# Side-chain changes in a nanobody against a Fibrobacter flavodoxin domain

The target is a flavodoxin domain-containing protein from Fibrobacter.

Target sequence: MNSIIIYGSRYGSTKRYAERLAEITGLKAVFYTDVKNVADYDRVVYLGALCAGGVMGLKKTVCGLSASQELFVATVGLADPTDAENVNHIRGCIKKQVPASHYDESKIFHLRGAIDYTPMANKSTS

Starting nanobody, numbered sequentially rather than by an antibody scheme: QVQLVESGGGSVQAGGSLRLSCVASGFISRILIMGWFRQAPGKEREGVAALVRLYGVPYYADSVKGRFTVSLDNAKNTVYLQMNSLKPEDTALYYCAARYMWSGWPTSPSAYTYWGQGTQVTVSA

Modelled complex:
């Protein structure tokens, strides 16, 4: 099985989660704008930061998937994923971004990251 | 609020096989790693196997490598431990455990937040 990790933010916890997963699995982790041929993989593990419009980079990434490819999604955001209202909202966004053939809640995970105010405030310190 | 329920323990002769199951329920969308641990009488609890849920990457203790297989059914939120070529020294209470952090070793018990009640495995010589 040929698998890839794709991540939707170069900053904060999203990239750190993707890098750690790549280290554990031995898989290639690629920023979503750098992916060449997503269709070459049997499985895509997408880690995406939450933003106002949903999961950053997810819709663009899944546009290239065929129905035979497996998709795992992990969202990374400030909202508490043990709160059902937050999870329901996030999943509603994902359902709009992902074709029905790839939407599978058993393959969707919700991670809590620190949104460091520092893409604006702490750029120099970390 | 995560609950873990193990099943599949029992008694078997040396060289035999058992399959353990662990069903997770509750707020499981944050659970990234599930693992199997065991504790023999008079001994410390030790990691046996672990799985990363996003991809199913297994980790094994050296003592069980090649004999035990951990697997995951994400649709049922169930992790399995297939135990083959069982030895008397595999006799222990087996625990399912779960955590939501990458930090620490996948088989380190101190990294795990949620624990099942355990299921007994007894291997006769």
């Amino acid at each position: 099985m040929n698998s890839i990790i794709i991540y939707g933010s170069r900053y904060g916890s999203t990239k750190r989660y993707a890098e750690r997963l790549a280290e554990i699995t031995g898989l290639k982790a690629v920023f979503y704008t750098d992916v060449k041929n997503v269709a070459d993989y049997d499985r895509v593990v997408y880690l995406g930061a939450l933003c106002a419009g949903g999961v950053m980079g997810l819709k663009k990434t899944v546009c290239g998937l065929s129905a035979s490819q497996e998709l795992f999604v992990a969202t990374v955001g400030l909202a508490d994923p043990t709160d059902a209202e937050n999870v329901n909202h996030i999943r509603g966004c994902i359902k709009k971004q992902v074709p029905a053939s790839h939407y599978d809640e058993s393959k969707i995970f919700h991670l809590r990251g620190a949104i460091d105010y520092t893409p604006m405030a702490n750029k120099s310190t970390s | 609020q995560v609950q873990l329920v193990e099943s599949g323990g029992g008694s078997v002769q040396a060289g035999g096989s058992l399959r353990l199951s662990c069903v997770a329920s509750g707020f499981i969308s944050r659970i990234l790693i599930m693992g199997w641990f065991r504790q023999a009488p008079g001994k410390e609890r030790e990691g046996v196997a672990a799985l990363v849920r996003l991809y199913g990457v297994p980790y094994y203790a050296d003592s069980v490598k090649g004999r035990f297989t951990v697997s995951l059914d994400n649709a049922k939120n169930t992790v399995y431990l297939q135990m083959n070529s069982l030895k008397p020294e595999d006799t222990a209470l087996y625990y399912c455990a779960a955590r939501y952090m990458w930090s620490g070793w996948p088989t380190s018990p101190s990294a795990y937040t949620y624990w099942g009640q355990g299921t007994q495995v007894t291997v006769s010589a």

All structures and binding outcomes here are computer predictions, not measurements.

## Step 1: Y55D and W102E

The binder's Y55, in CDR2, touches target S3, T25, L27 and R43, while W102, in CDR3, covers target Y17, R20, L21 and I24. As a result of making both acidic, much predicted affinity is lost.

No reliable pose emerges. Burying carboxylates against these largely nonpolar patches is probably costly.

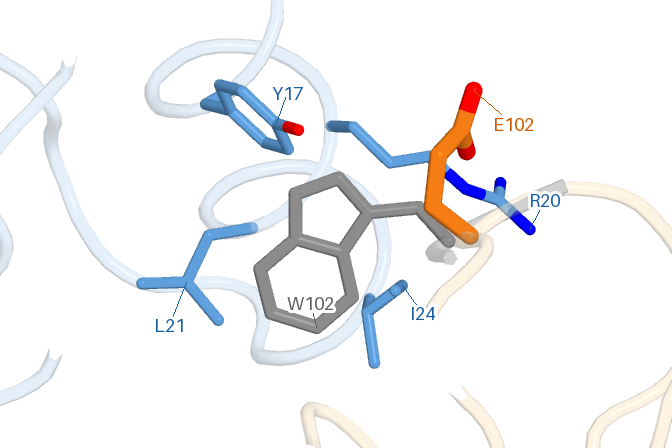
W102E, laid onto the earlier pose, beside target Y17, R20, L21 and I24, with the old side chain gray, the new one orange and target residues blue. The close-ups each come from a single predicted structure, whose polar contacts are dashed; only those that persist from model to model count as bonds in the text.

## Step 2: R30T

R30, in CDR1, rests against target loop residues P81 and T82. Per the model, R30T probably boosts affinity, and it joins the baseline.

Threonine keeps only the P81 contact, and the binder's W102 leaves target L21. These losses do not explain the gain.

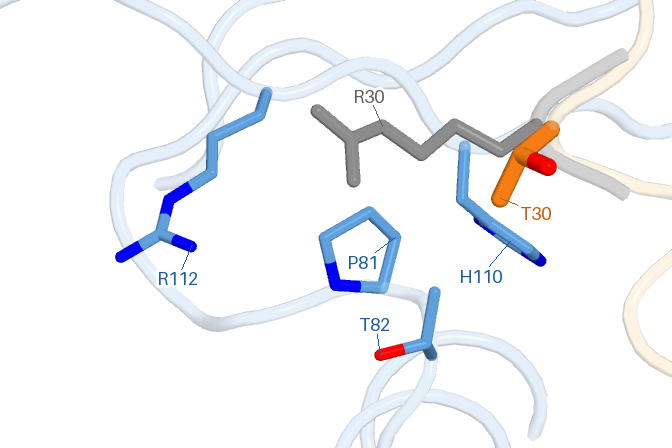
R30T beside target P81 and T82.

## Step 3: G56V

G56, in CDR2, grazes target R43. The G56V variant is predicted to perform on par with the baseline, which stands.

Valine reaches target F72, but this nonpolar contact apparently adds little.

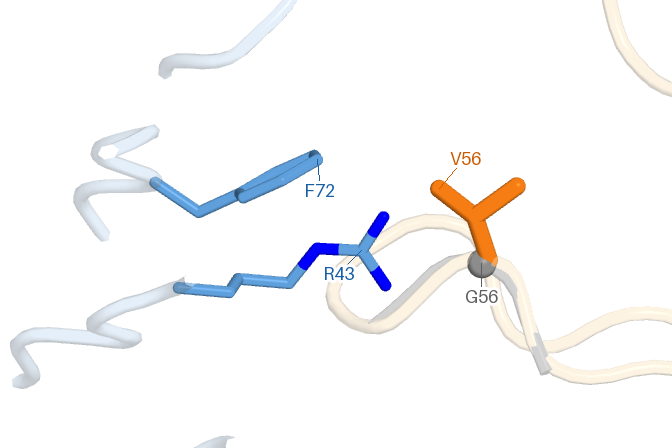
G56V with target R43 and F72.

## Step 4: S29P and L32E

In CDR1, S29 shares a backbone hydrogen bond with target H110, and L32 lies against target F109 and L111. After both changes, the modelled interface is plausibly far less stable.

The binder cannot be placed with confidence. Proline lacks an amide hydrogen and may disrupt backbone pairing, while glutamate brings charge to a hydrophobic strand. Either could be responsible.

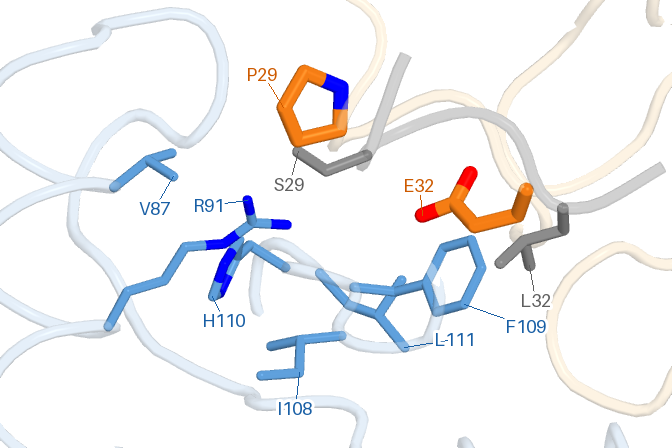
S29P and L32E near target F109, H110 and L111.

## Step 5: Y59W

Y59, in CDR2, hydrogen-bonds to the backbone of target I24. Checked in silico, Y59W looks like a wash and is not kept.

Tryptophan finds no lasting contact, while the binder's W102 regains target L21. The tyrosine's hydrogen bond seems dispensable.

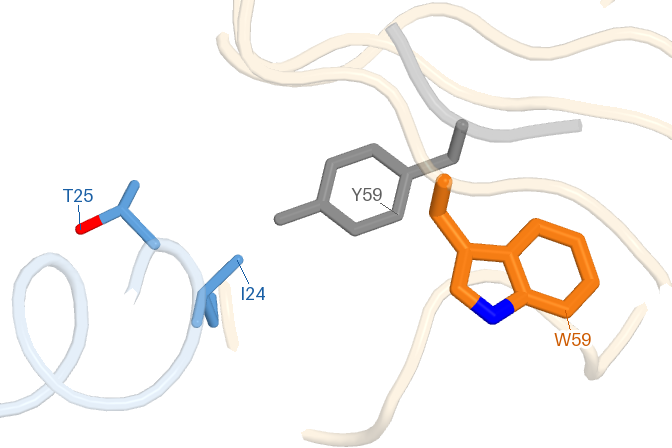
Y59W near target I24 and T25.

## Step 6: R53H

R53, in CDR2, leans on target F109. Think of R53H as a large downgrade to predicted binding.

No dependable pose remains. Histidine may be too short and rigid to lie along the aromatic ring as arginine can.

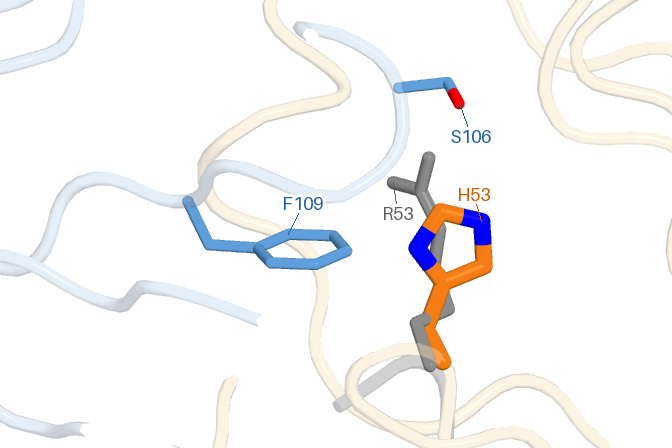
R53H with target S106 and F109.

## Step 7: S29N

The binder's S29 pairs with the backbone of target H110. As a result of S29N, predicted affinity is neither gained nor lost, so serine stays.

Asparagine preserves the pairing, rests against H110 and hydrogen-bonds to target R91. The added bond may only repay the cost of displacing water.

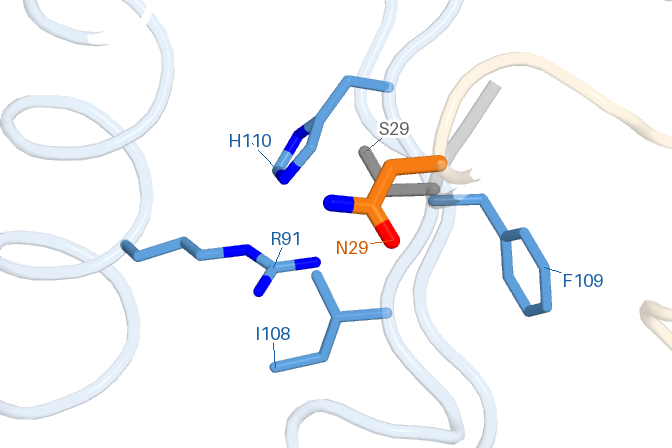
S29N beside target R91 and H110.

## Step 8: Y55I

The binder's Y55 contacts target S3, T25, L27 and R43, with a backbone hydrogen bond to R43. Per the model, Y55I probably raises affinity, and it enters the baseline.

Isoleucine keeps that bond and nestles among target I5, L21, T25, L27 and V45. Target L21 also trades the binder's L54 for W102. A branched aliphatic side chain plausibly fits this hydrophobic pocket more closely.

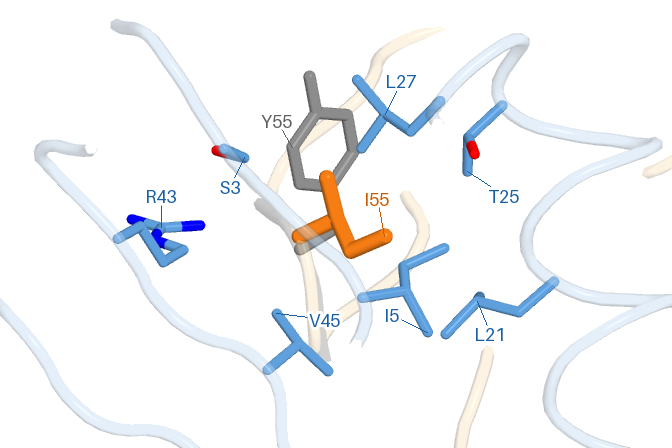
Y55I among target I5, L21, T25, L27 and V45.

## Step 9: F27D and I55N

F27, in CDR1, touches target T82, and the binder's I55 fills the hydrophobic pocket. The double variant is predicted to perform far worse than the baseline.

The model settles on no trustworthy pose. Making two nonpolar contacts polar at once may remove too much support, though their shares cannot be separated.

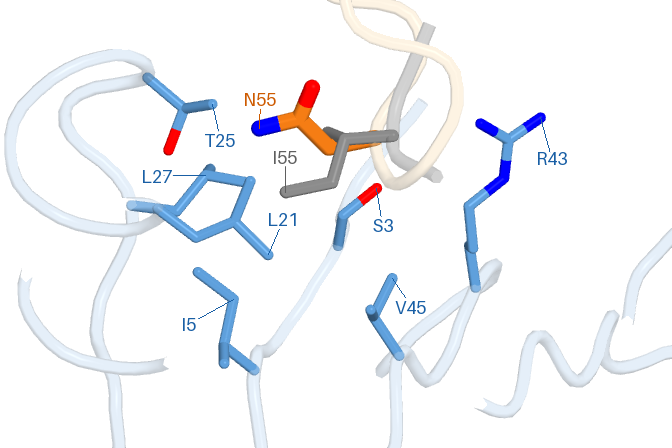
I55N, laid onto the earlier pose, among target I5, L21, L27 and V45.

## Step 10: F27D and S29R

The binder's F27 meets target T82, and S29 pairs with target H110. After these changes, the modelled interface is plausibly less stable.

Both contacts survive, but the binder's W102 loses target I24. Arginine hydrogen-bonds to the backbone of target E105 and presses against target R91, where repulsion between positive charges may outweigh the new bond.

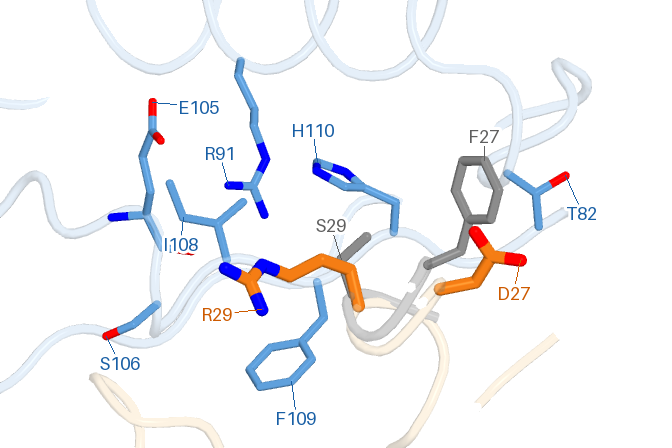
F27D and S29R with target T82, R91, E105 and H110.

## Step 11: I55N and W102F

The binder's I55 occupies the pocket, while W102 spans the target helix from Y17 to I24. Checked in silico, the pair looks neutral and is not adopted.

Asparagine retains only target L27 and the backbone bond to R43, whereas phenylalanine keeps all of tryptophan's contacts. The smaller ring may offset a loss in the pocket, or asparagine may simply be tolerated here.

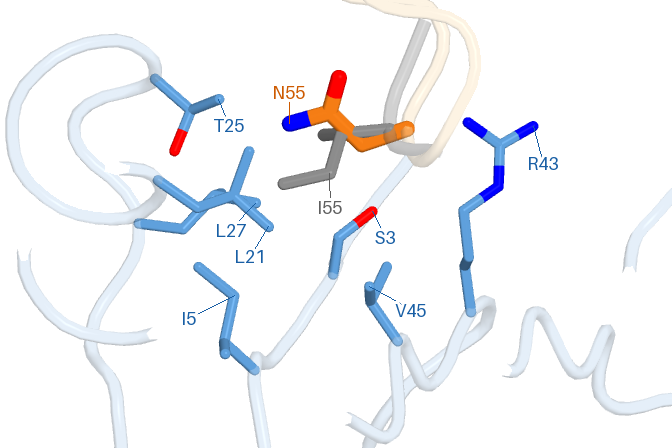
I55N near target L27, R43 and V45.

## Step 12: F27G and S29T

The binder's F27 sits against target T82, and S29 bonds to target H110. Think of this pair as a downgrade to predicted binding.

Threonine maintains the backbone bond, but glycine has no lasting partner. The binder's V57 and W102 also lose target T25 and I24, respectively. Either the missing ring or threonine's branching could shift the binder.

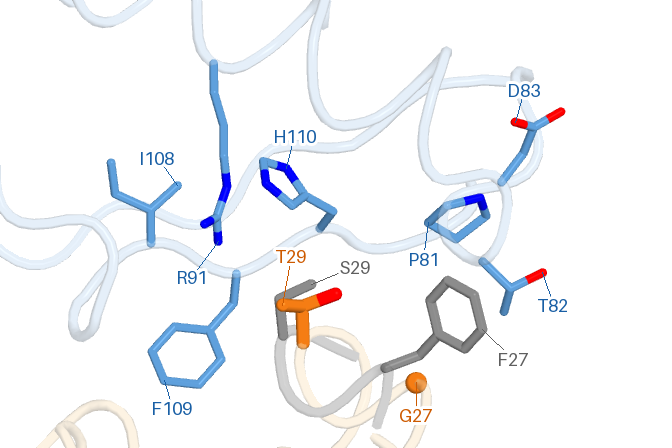
F27G and S29T near target T82 and H110.

## Step 13: G104W

G104, in CDR3, hydrogen-bonds through its backbone to target R20. As a result of G104W, predicted affinity is lost.

Tryptophan only brushes R20, and binder positions 102 and 104 both lose their backbone bonds to it. Glycine probably permits a loop shape that a bulky residue disfavors.

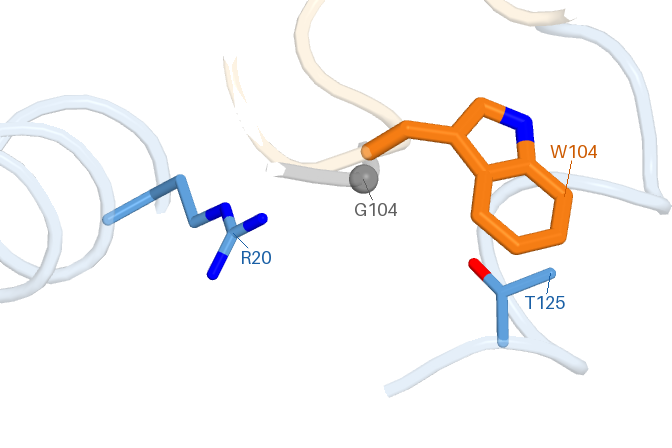
G104W with target R20 and T125.

## Step 14: L32V and W102L

The binder's L32 contacts target F109 and L111, and W102 covers target Y17, R20, L21 and I24. Per the model, the pair probably boosts affinity, and both changes join the baseline.

Valine just skims L111. Leucine gives up I24 but keeps the other helix contacts and the backbone bond to R20, while the binder's L54 regains target L21. Smaller side chains may let the surfaces settle together, but neither change can be credited alone.

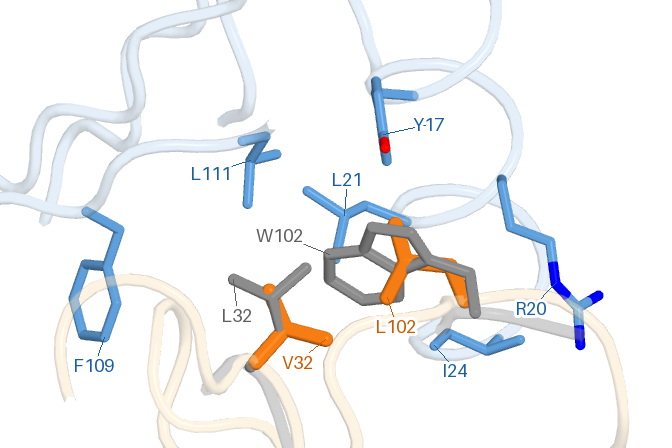
L32V and W102L with target Y17, R20, L21, F109 and L111.

## Step 15: S29R

The binder's S29 still pairs with target H110. The S29R variant is predicted to perform worse than the baseline.

The pairing persists, but arginine again lies against target R91. Elsewhere, the binder's L54 and N74 lose target L21 and S106, while its S103 gains target Y117. With this change isolated, charge repulsion becomes a more persuasive explanation.

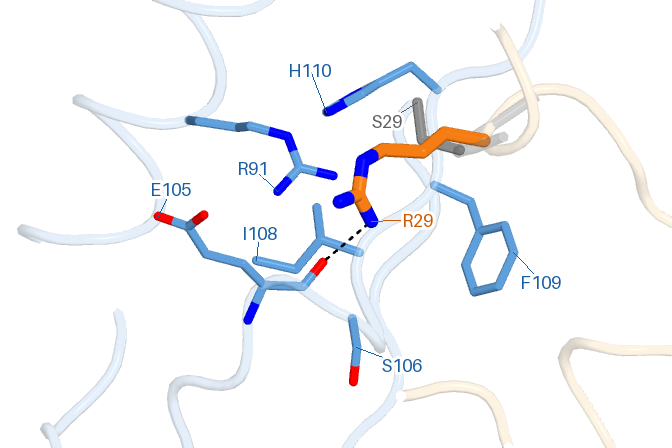
S29R beside target R91 and H110.

## Step 16: I55Y and L102W

The binder's I55 sits in the pocket, and L102 touches target Y17, R20 and L21. After both aromatics are restored, the modelled interface is plausibly less stable.

Tyrosine touches only target R43, tryptophan adds target L111, and the binder's V57 loses target T25. Vacating the pocket is a possible cause, although tryptophan's bulk may contribute.

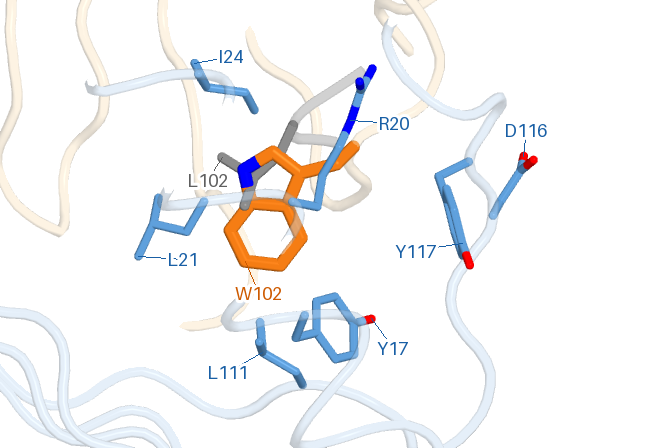
L102W among target Y17, R20, L21 and L111.

## Step 17: I55Y and P106L

The binder's I55 contacts target I5, L21, T25, L27 and V45, while P106, in CDR3, scarcely reaches target I24. Checked in silico, the pair looks like an upgrade, and both changes are kept.

Tyrosine now lies against T25 and L27, hydrogen-bonds to the T25 backbone and keeps the backbone bond to target R43. The binder's L106 and P58 both meet I24. Its L54, V57 and Y59 lose contacts, and its R99 approaches the like-charged target R20. Better coverage of the helix may outweigh these costs, but P106L is not tested alone.

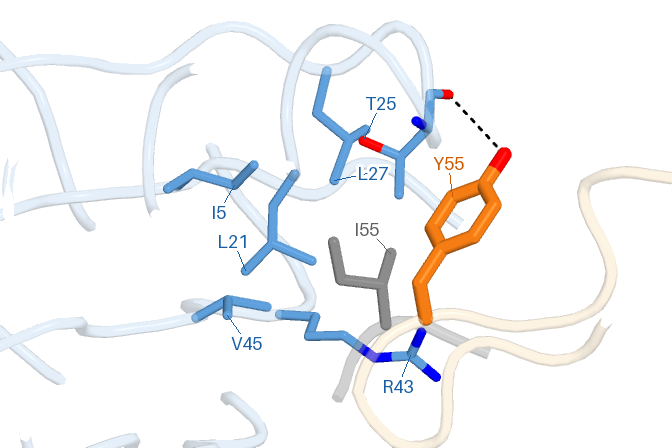
I55Y beside target T25, L27 and R43.

## What the target wants from a binder

The best design in the series differs from the start by R30T, L32V, W102L and P106L. It has a confidently modelled interface and is predicted to bind far better.

Final sequence: QVQLVESGGGSVQAGGSLRLSCVASGFISTIVIMGWFRQAPGKEREGVAALVRLYGVPYYADSVKGRFTVSLDNAKNTVYLQMNSLKPEDTALYYCAARYMLSGWLTSPSAYTYWGQGTQVTVSA

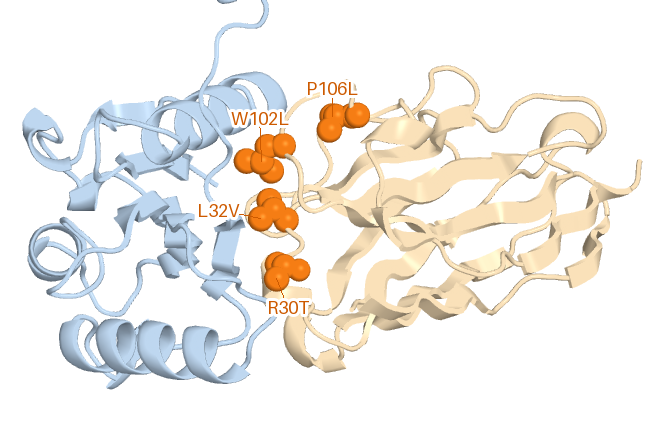
The final complex, with the target pale blue, the binder pale orange and side chains that differ from the start as orange spheres.

The predictions favor moderately sized nonpolar side chains along the target helix from Y17 to I24. Leucines at binder positions 102 and 106 serve well, each in combination with another change, and glycine at 104 preserves backbone bonding to target R20.

On the target's strands, they favor binder V32, R53 and L54 around F109, and a small polar residue, serine or asparagine, at 29 to pair with H110. Binder position 55 suits isoleucine in the pocket or, alongside L102 and L106, tyrosine bonded to target T25. Binder F27 and T30 cover the target loop at P81 and T82.

The predictions disfavor arginine at binder position 29, histidine at 53 and tryptophan at 104. Paired changes that remove F27, put proline at 29 or bring acidic side chains to the nonpolar patches also fare poorly.